Minibinder design against a mosquito PID domain-containing protein

Target sequence: MALRLRKDVQKASYYVWFLGAQEAKGLRGSRVLLPVIPRLIERSKEHEPLKVTLQISHKGLKIIQGSAKHFIPHGAITCSVQTEDIVACILLLYNPATKCPLHVHAYRCDSEATAQALHEQLQILINRAENQKRFAELETRACEPGQIKPRDEIC

Starting minibinder, 68 residues: SEEERLERALAAPYAGILPSPAQADRRIAAIAAAAGGGDAEERRRRLRRRYEEMRREQQRRYDREEAQ

A model of the two together, with the target as the first chain:
């Protein structure tokens, strides 16, 4: 078995349950993502999860639901975490209904192994040098004088 | 407005990834029925048009970004 630590994404499809999305309170950091996961699990009891196919490639993340498709460029995925069979990530995805540019998505996979594989592919995109530089620049702007809040400066 | 309520019911929980037509129809019916006064069937038609617009907007964004 080879340990894959390469920066190359392998094109793959993941059949998952999209538990829902919530406005993100920061660009990066497990402290932004982890508290949201239990909230989205609870909401999924009232808002039926959507069965979706995730396709990861060097360009980014494609989210497919029936004939509907949505695309997230690779530089718009800022963070991901895995908890058991759930992967959560932060996306620079504008939602016209809430007018918020940043959302947490949570996906329930069919196993912890599938969640680990999905998370590792997302991490390849997240850890590209060009993306890390962009994320750091965005965080620096958020920390400018007059906009700095202690809780907003750590990712 | 009923259109704003529809957008929040269908898009906000999923960050603009829209439910299937069947799920959307259930939400459209509920919103149209809850509104006071007026023609409920006209409200349903208007809300269905808004849902279809939202789907087309998402597809156009996908097509544009996929081409890059």
């Amino acid at each position: 078995m080879a340990l894959r630590l390469r920066k190359d994404v392998q094109k793959a499809s993941y059949y998952v349950w999209f538990l829902g999305a919530q406005e993100a309170k920061g660009l990066r950091g497990s402290r932004v993502l982890l508290p949201v996961i239990p909230r989205l699990i609870e909401r999924s009891k009232e808002h039926e999860p959507l069965k979706v196919t995730l396709q990861i490639s060097h360009k980014g993340l494609k989210i497919i639901q029936g004939s509907a498709k949505h695309f997230i460029p690779h530089g718009a995925i800022t963070c991901s975490v895995q908890t058991e069979d759930i992967v959560a990530c932060i996306l620079l995805l504008y939602n016209p209904a809430t007018k918020c540019p940043l959302h947490v998505h949570a996906y329930r996979c069919d196993s912890e192994a599938t969640a680990q594989a999905l998370h590792e592919q997302l991490q390849i995109l997240i850890n590209r040098a060009e993306n890390q530089k962009r994320f750091a620049e965005l965080e620096t702007r958020a920390c400018e004088p007059g906009q700095i809040k202690p809780r907003d400066e750590i990712c | 407005s009923e259109e704003e309520r529809l957008e929040r019911a269908l898009a906000a929980p999923y960050a603009g990834i829209l439910p299937s037509p069947a799920q959307a129809d259930r939400r459209i019916a509920a919103i149209a029925a809850a509104a006071g006064g007026g023609d409920a069937e006209e409200r349903r038609r208007r809300l269905r048009r808004r849902y279809e617009e939202m789907r087309r907007e998402q597809q156009r964004r996908y097509d544009r970004e996929e081409a890059q």

The site on this Culicidae target was made up of several strands, nearby loops and the edge of a helix. All structures and binding changes here came from computational modelling of the interface, and none was measured. Each step altered the parent sequence, meaning the best design up to that point. The starting binder could not be placed on the target with confidence.

Step 1. The binder received asparagine in place of loop residue Leu18 and leucine in place of Gln59 in helix 3. Neither original residue had an established contact. The predicted outcome for binding was a decline. The variant also lacked a reliable pose, so contacts could not explain it.

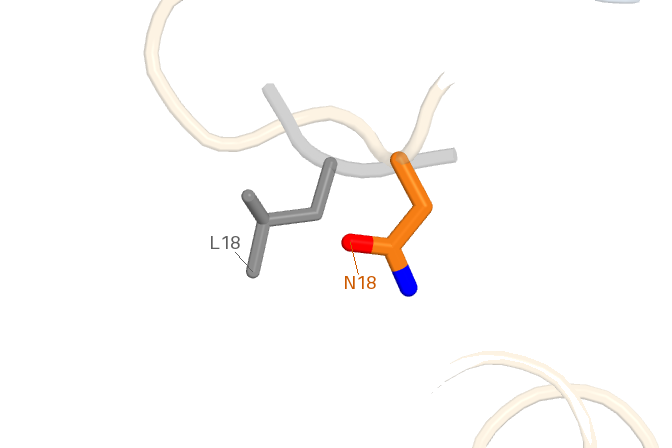
Asparagine in place of binder Leu18, with no target residue near enough to draw; close-ups show old side chains gray, new ones orange and target residues blue. Throughout, dashed lines are the polar contacts of just the one model drawn; only those that persist from model to model count as bonds in the text.

Step 2. Leucine went in place of Arg55, a helix 3 residue with no known partner. The variant seemed, in the model, to bind about as strongly as the parent sequence. Removing this positive charge left the placement uncertain.

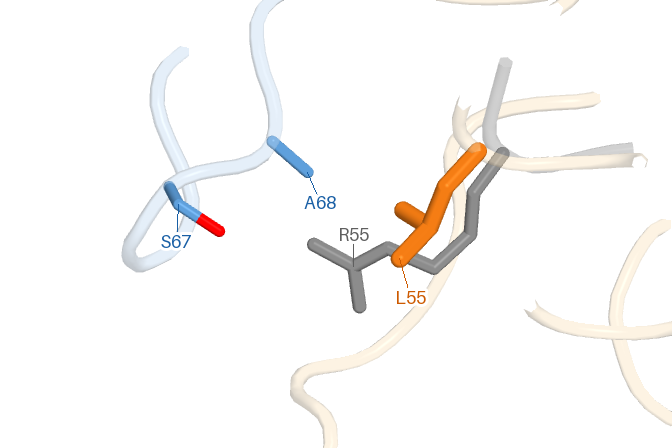
Leucine in place of binder Arg55, with target Ser67 and Ala68.

Step 3. Phenylalanine in place of Tyr14 (helix 1) and tyrosine in place of Gln58 (helix 3), both without defined contacts, gave parity in predicted affinity. Dropping a hydroxyl at one position and adding an aromatic ring at the other produced no dependable pose.

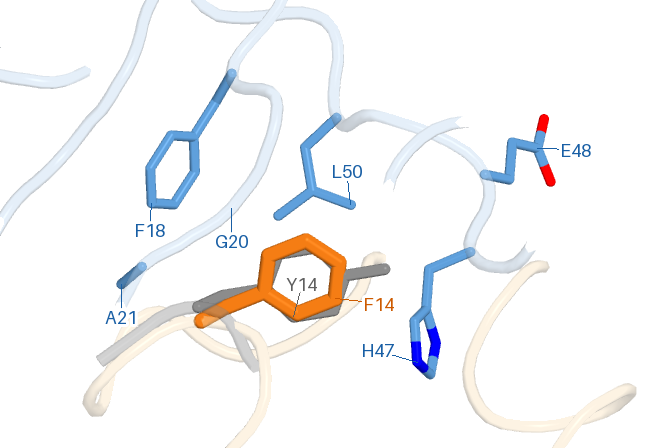
Phenylalanine in place of binder Tyr14, with target Phe18, His47, Glu48 and Leu50.

Step 4. Tryptophan was put in place of loop residue Ile17, whose contacts were unresolved. The result was a decline in predicted binding. The large, rigid ring may have been hard to accommodate, but there was no trustworthy pose to check.

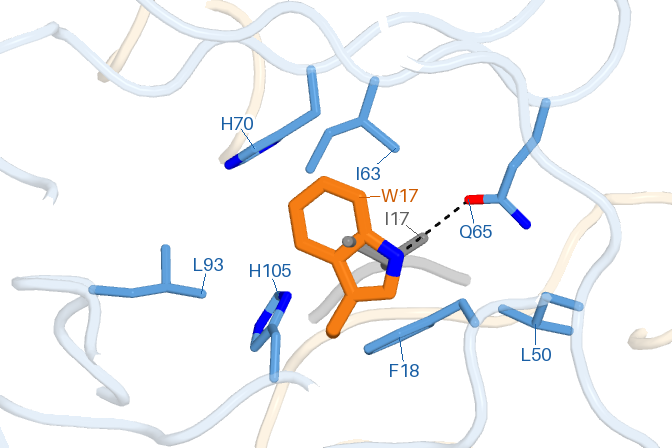
Tryptophan in place of binder Ile17, among target Phe18, Leu50, Ile63 and His70.

Step 5. Histidine went in place of Arg8 (helix 1) and leucine in place of Glu65 (helix 3), neither having an assigned partner. This variant appeared to match the parent sequence in modelled binding, and its position on the target stayed unsettled.

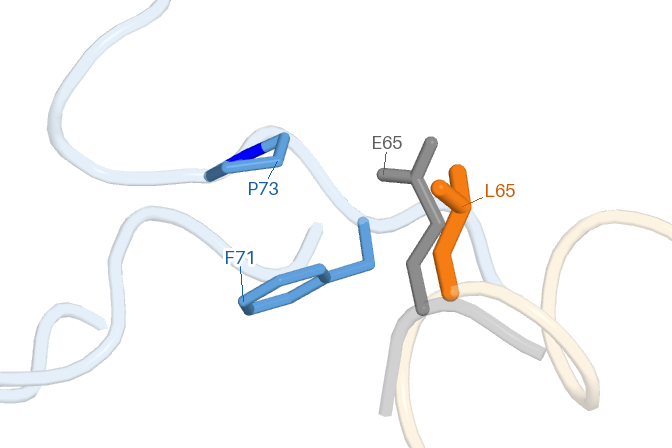
Leucine in place of binder Glu65, with target Phe71 and Pro73.

Step 6. Glutamate in place of Ala12 (helix 1) and aspartate in place of Glu66 (helix 3), again positions without known contacts, left predicted affinity about level. Adding one acidic group and shortening another did not settle the pose.

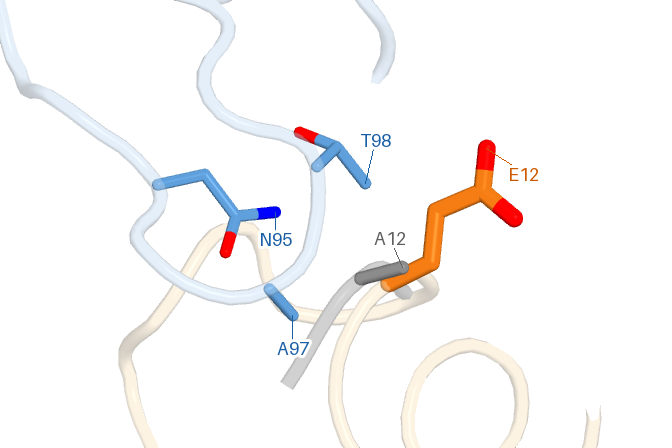
Glutamate in place of binder Ala12, with target Asn95, Ala97 and Thr98.

Step 7. Arginine was introduced in place of Tyr62 in helix 3, which had no defined partner. Binding was predicted to decline. The flexible, charged chain may have packed less well than the ring, though neither design had a firm pose.

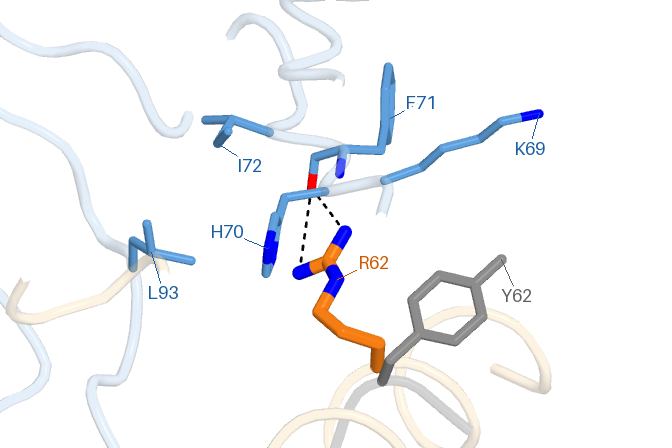
Arginine in place of binder Tyr62, the old binder laid onto the new pose, with target Lys69, His70 and Phe71.

Step 8. Leucine went in place of Pro13 (helix 1) and phenylalanine in place of Glu65 (helix 3), both with unresolved contacts. The model suggested weaker binding than for the parent sequence. The extra hydrophobic bulk brought no clear interface, and the cause remained unknown.

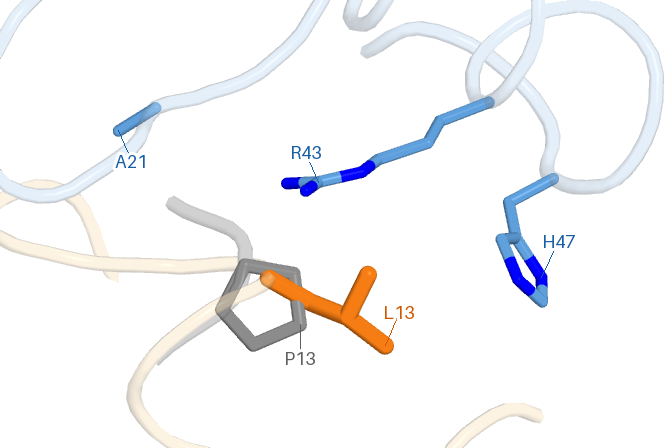
Leucine in place of binder Pro13, with target Ala21, Arg43 and His47.

Step 9. Leucine in place of Ala12 (helix 1) and serine in place of Ile17 (loop), neither with established contacts, gave a loss of predicted affinity. Serine may have offered too little hydrophobic surface, but the pose was uncertain and the leucine could equally have been responsible.

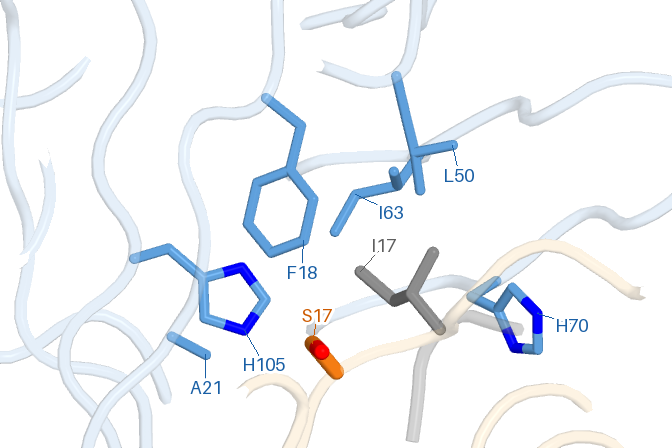
Serine in place of binder Ile17, among target Phe18, Leu50, Ile63 and His105.

Step 10. Lysine was put in place of Arg55 in helix 3, still without a known partner. Predicted binding was essentially unchanged, and no reliable pose emerged. Keeping the charge mattered as little as removing it had.

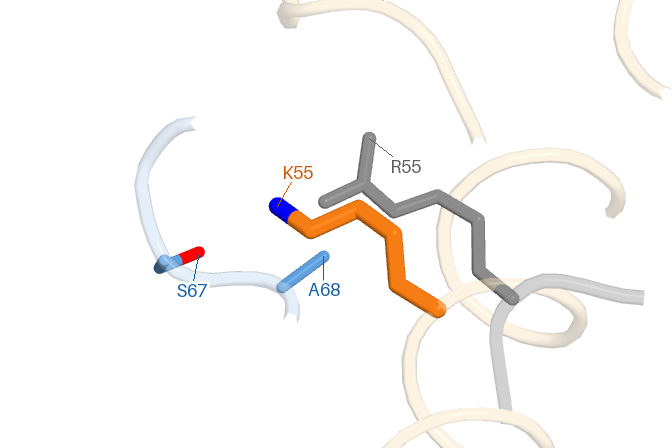
Lysine in place of binder Arg55, with target Ser67 and Ala68.

Step 11. Glycine went in place of Ala15 (loop) and asparagine in place of Gln58 (helix 3), neither having defined contacts. The variant was predicted to bind far more strongly and became the parent sequence, now with a confident pose. Gly15 lightly brushed target Ala21, Leu93, Asn95, His103 and His105. Asn58 lay against target His70 and hydrogen-bonded to it and to the target Lys69 backbone. Glycine's small size and flexibility may have let the loop settle, while the shorter amide may have suited the strand edge. Their contributions were not separated.

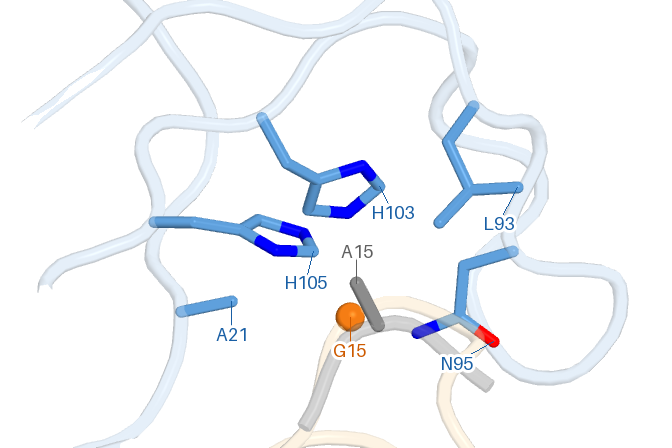
Glycine in place of binder Ala15, with target Ala21, Leu93, Asn95, His103 and His105.

Step 12. Helix 1 received methionine in place of Arg8, which rested on target Thr98, and aspartate in place of Pro13, which lay against target His47 and shared a backbone hydrogen bond with target Ala21. Predicted affinity stayed about level, so the parent sequence was kept. Met8 met target Pro96 and Ala97, while Asp13 only grazed its neighbors. Binder Ala12 gained a backbone hydrogen bond to target Arg43, but binder Gln23 lost its bond to target Gln65. Gains and losses probably cancelled.

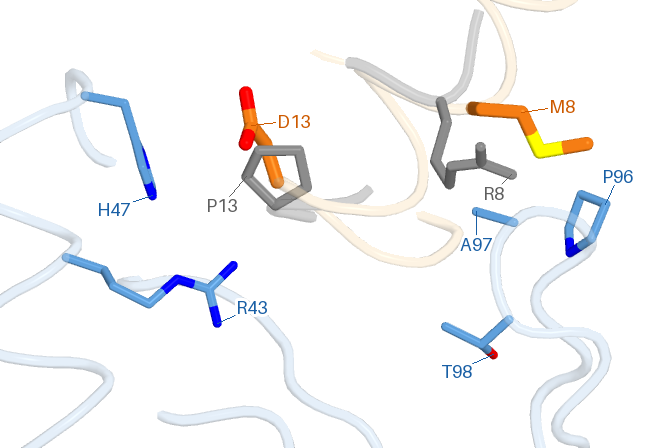
Methionine in place of binder Arg8 and aspartate in place of Pro13, with target Arg43, His47, Pro96, Ala97 and Thr98.

Step 13. Leucine was put in place of both Gly16 (loop), which skimmed target His70, Leu93, Tyr94 and Asn95, and Glu65 (helix 3), which lay on target Phe71. Predicted binding improved, and both substitutions were carried forward. Leu16 packed against target Leu93 and Asn95, and Leu65 stayed on target Phe71. Binder Leu18 moved its backbone hydrogen bond from target His70 to Gln65. Either leucine could have helped by burying nonpolar surface; the neutral result with Leu65 in step 5 came without a firm pose and could not decide between them.

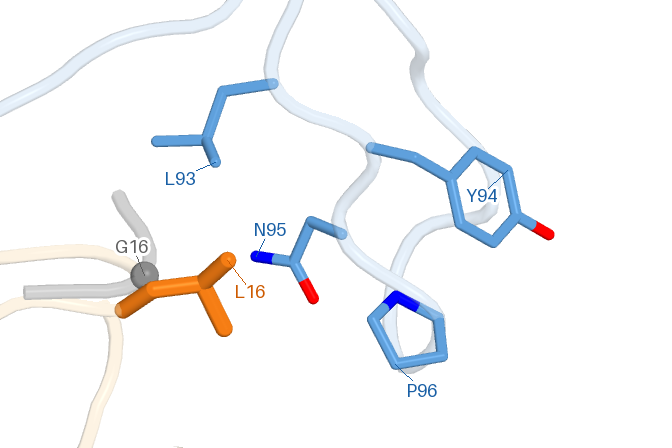
Leucine in place of binder Gly16, with target Leu93, Tyr94, Asn95 and Pro96.

Step 14. Glutamine went in place of Gly15, the loop residue just touching target Ala21 and Asn95, and asparagine in place of Arg27 (helix 2), which hydrogen-bonded to target His47. The variant was expected to bind far more weakly than the parent sequence, and it could no longer be confidently placed. Designs with alanine at 15 had also lacked a pose, suggesting little room for a side chain, although losing the arginine's reach may have mattered too.

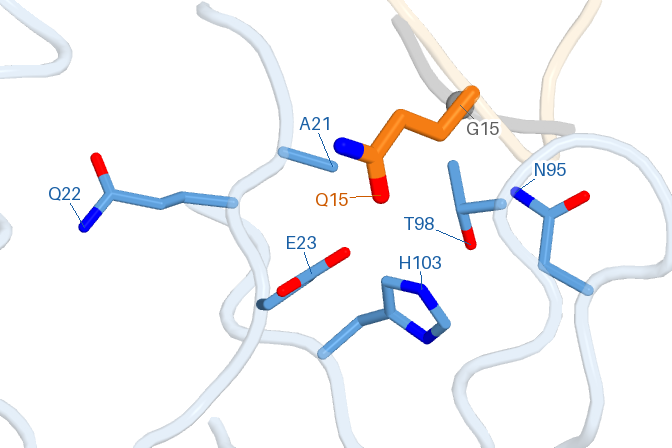
Glutamine in place of binder Gly15, with target Ala21, Asn95, Thr98 and His103.

Step 15. Leucine in place of Ile17, the loop residue nestled against target Phe18, Ile63, His70 and His105, gave a large gain in predicted affinity and a new parent sequence. Leu17 kept those partners and added target Leu50. Binder Gly15 gained a backbone hydrogen bond to target Asn95, and binder Leu16 and Ala11 reached target Leu91 and Ala97 respectively, though binder Tyr14 and Gln23 lost contacts with target Glu48. Branching one carbon farther from the backbone probably seated the loop better. A need for a medium-sized hydrophobic group would also fit the tryptophan and serine results.

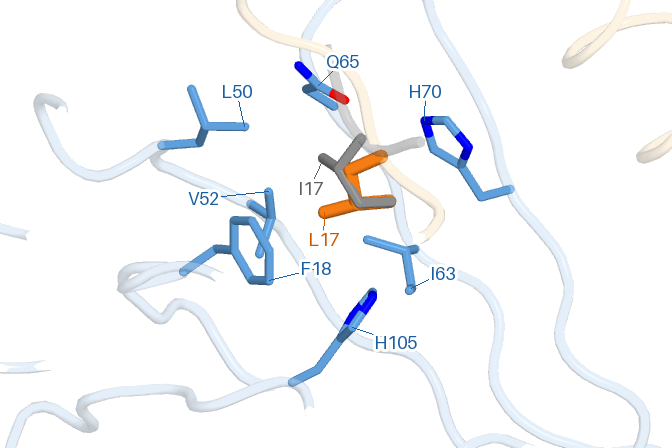
Leucine in place of binder Ile17, among target Phe18, Leu50, Ile63, His70 and His105.

Step 16. Aspartate was put in place of Glu7 (helix 1), which grazed target Ala97, and asparagine in place of Gln59 (helix 3), which rested on target Ala68 and hydrogen-bonded to the target Lys69 backbone. The modelled outcome was a decline in binding. Asp7 remained marginal, Asn59 lost the bond and the packing, and binder Ala11 left target Ala97. Position 59 probably needed both length and an amide, consistent with the decline when it carried leucine in step 1, though neither substitution was tested alone.

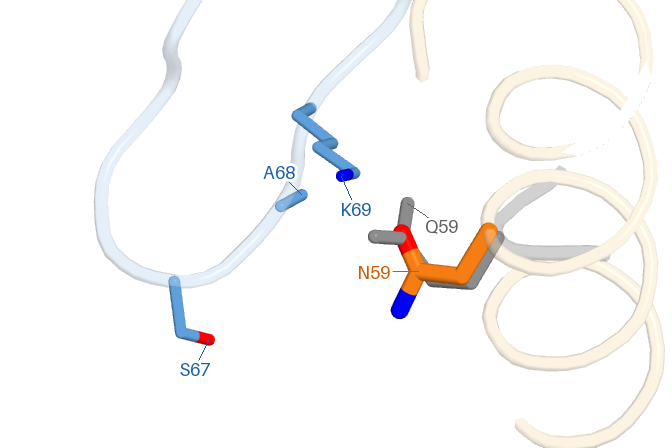
Asparagine in place of binder Gln59, with target Ser67, Ala68 and Lys69.

Step 17. Glutamine went in place of Arg26 (helix 2), which formed a salt bridge with target Glu48, and methionine in place of Glu66 (helix 3), which lay on target Phe71. The model indicated far weaker binding than for the parent sequence. Gln26 held no stable contact, while Met66 touched target Phe71 and Pro73. Binder Ala11, Gly15 and Leu16 lost the contacts gained in step 15. The missing charge pair was the likelier cause, but methionine could also have shifted the binder.

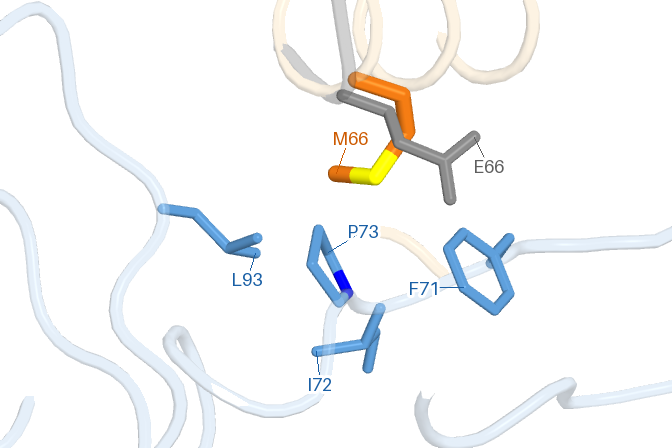
Methionine in place of binder Glu66, the old binder laid onto the new pose, with target Phe71, Ile72, Pro73 and Leu93.

The best design came from step 15 and carried Gly15, Leu16, Leu17, Asn58 and Leu65. It had a confident interface and was predicted to bind far better than the start.

Final sequence: SEEERLERALAAPYGLLLPSPAQADRRIAAIAAAAGGGDAEERRRRLRRRYEEMRRENQRRYDRLEAQ

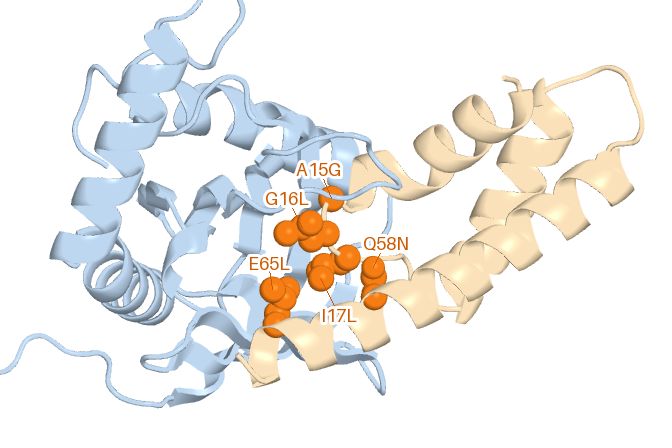
The final complex, with the target pale blue, the binder pale orange and side chains that differ from the start as orange spheres.

For this target, the predictions favored a closely fitted hydrophobic binder loop. Leucine at 17, the only gain traced to a single substitution, sat among target Phe18, Leu50, Ile63, His70 and His105, with binder Tyr14 also covering the first two. Leucine at 16 covered target Leu91, Leu93 and His103, and glycine at 15 offered its backbone to target Asn95.

Along helix 3, the favored design had a short amide at 58 against target His70, a longer one at 59 reaching the target Lys69 backbone, tyrosine at 62 against target Lys62 and Lys69 to Phe71, and leucine at 65 on target Pro73 and Leu93. From helix 2, Arg26 and Arg27 engaged target Glu48 and His47.

The predictions argued against a side chain at binder position 15, a very large or small polar residue at 17, arginine at 62, shortening Gln59, and removing either helix 2 arginine. Most of these cautions rested on paired substitutions or uncertain poses, and so remained inferences.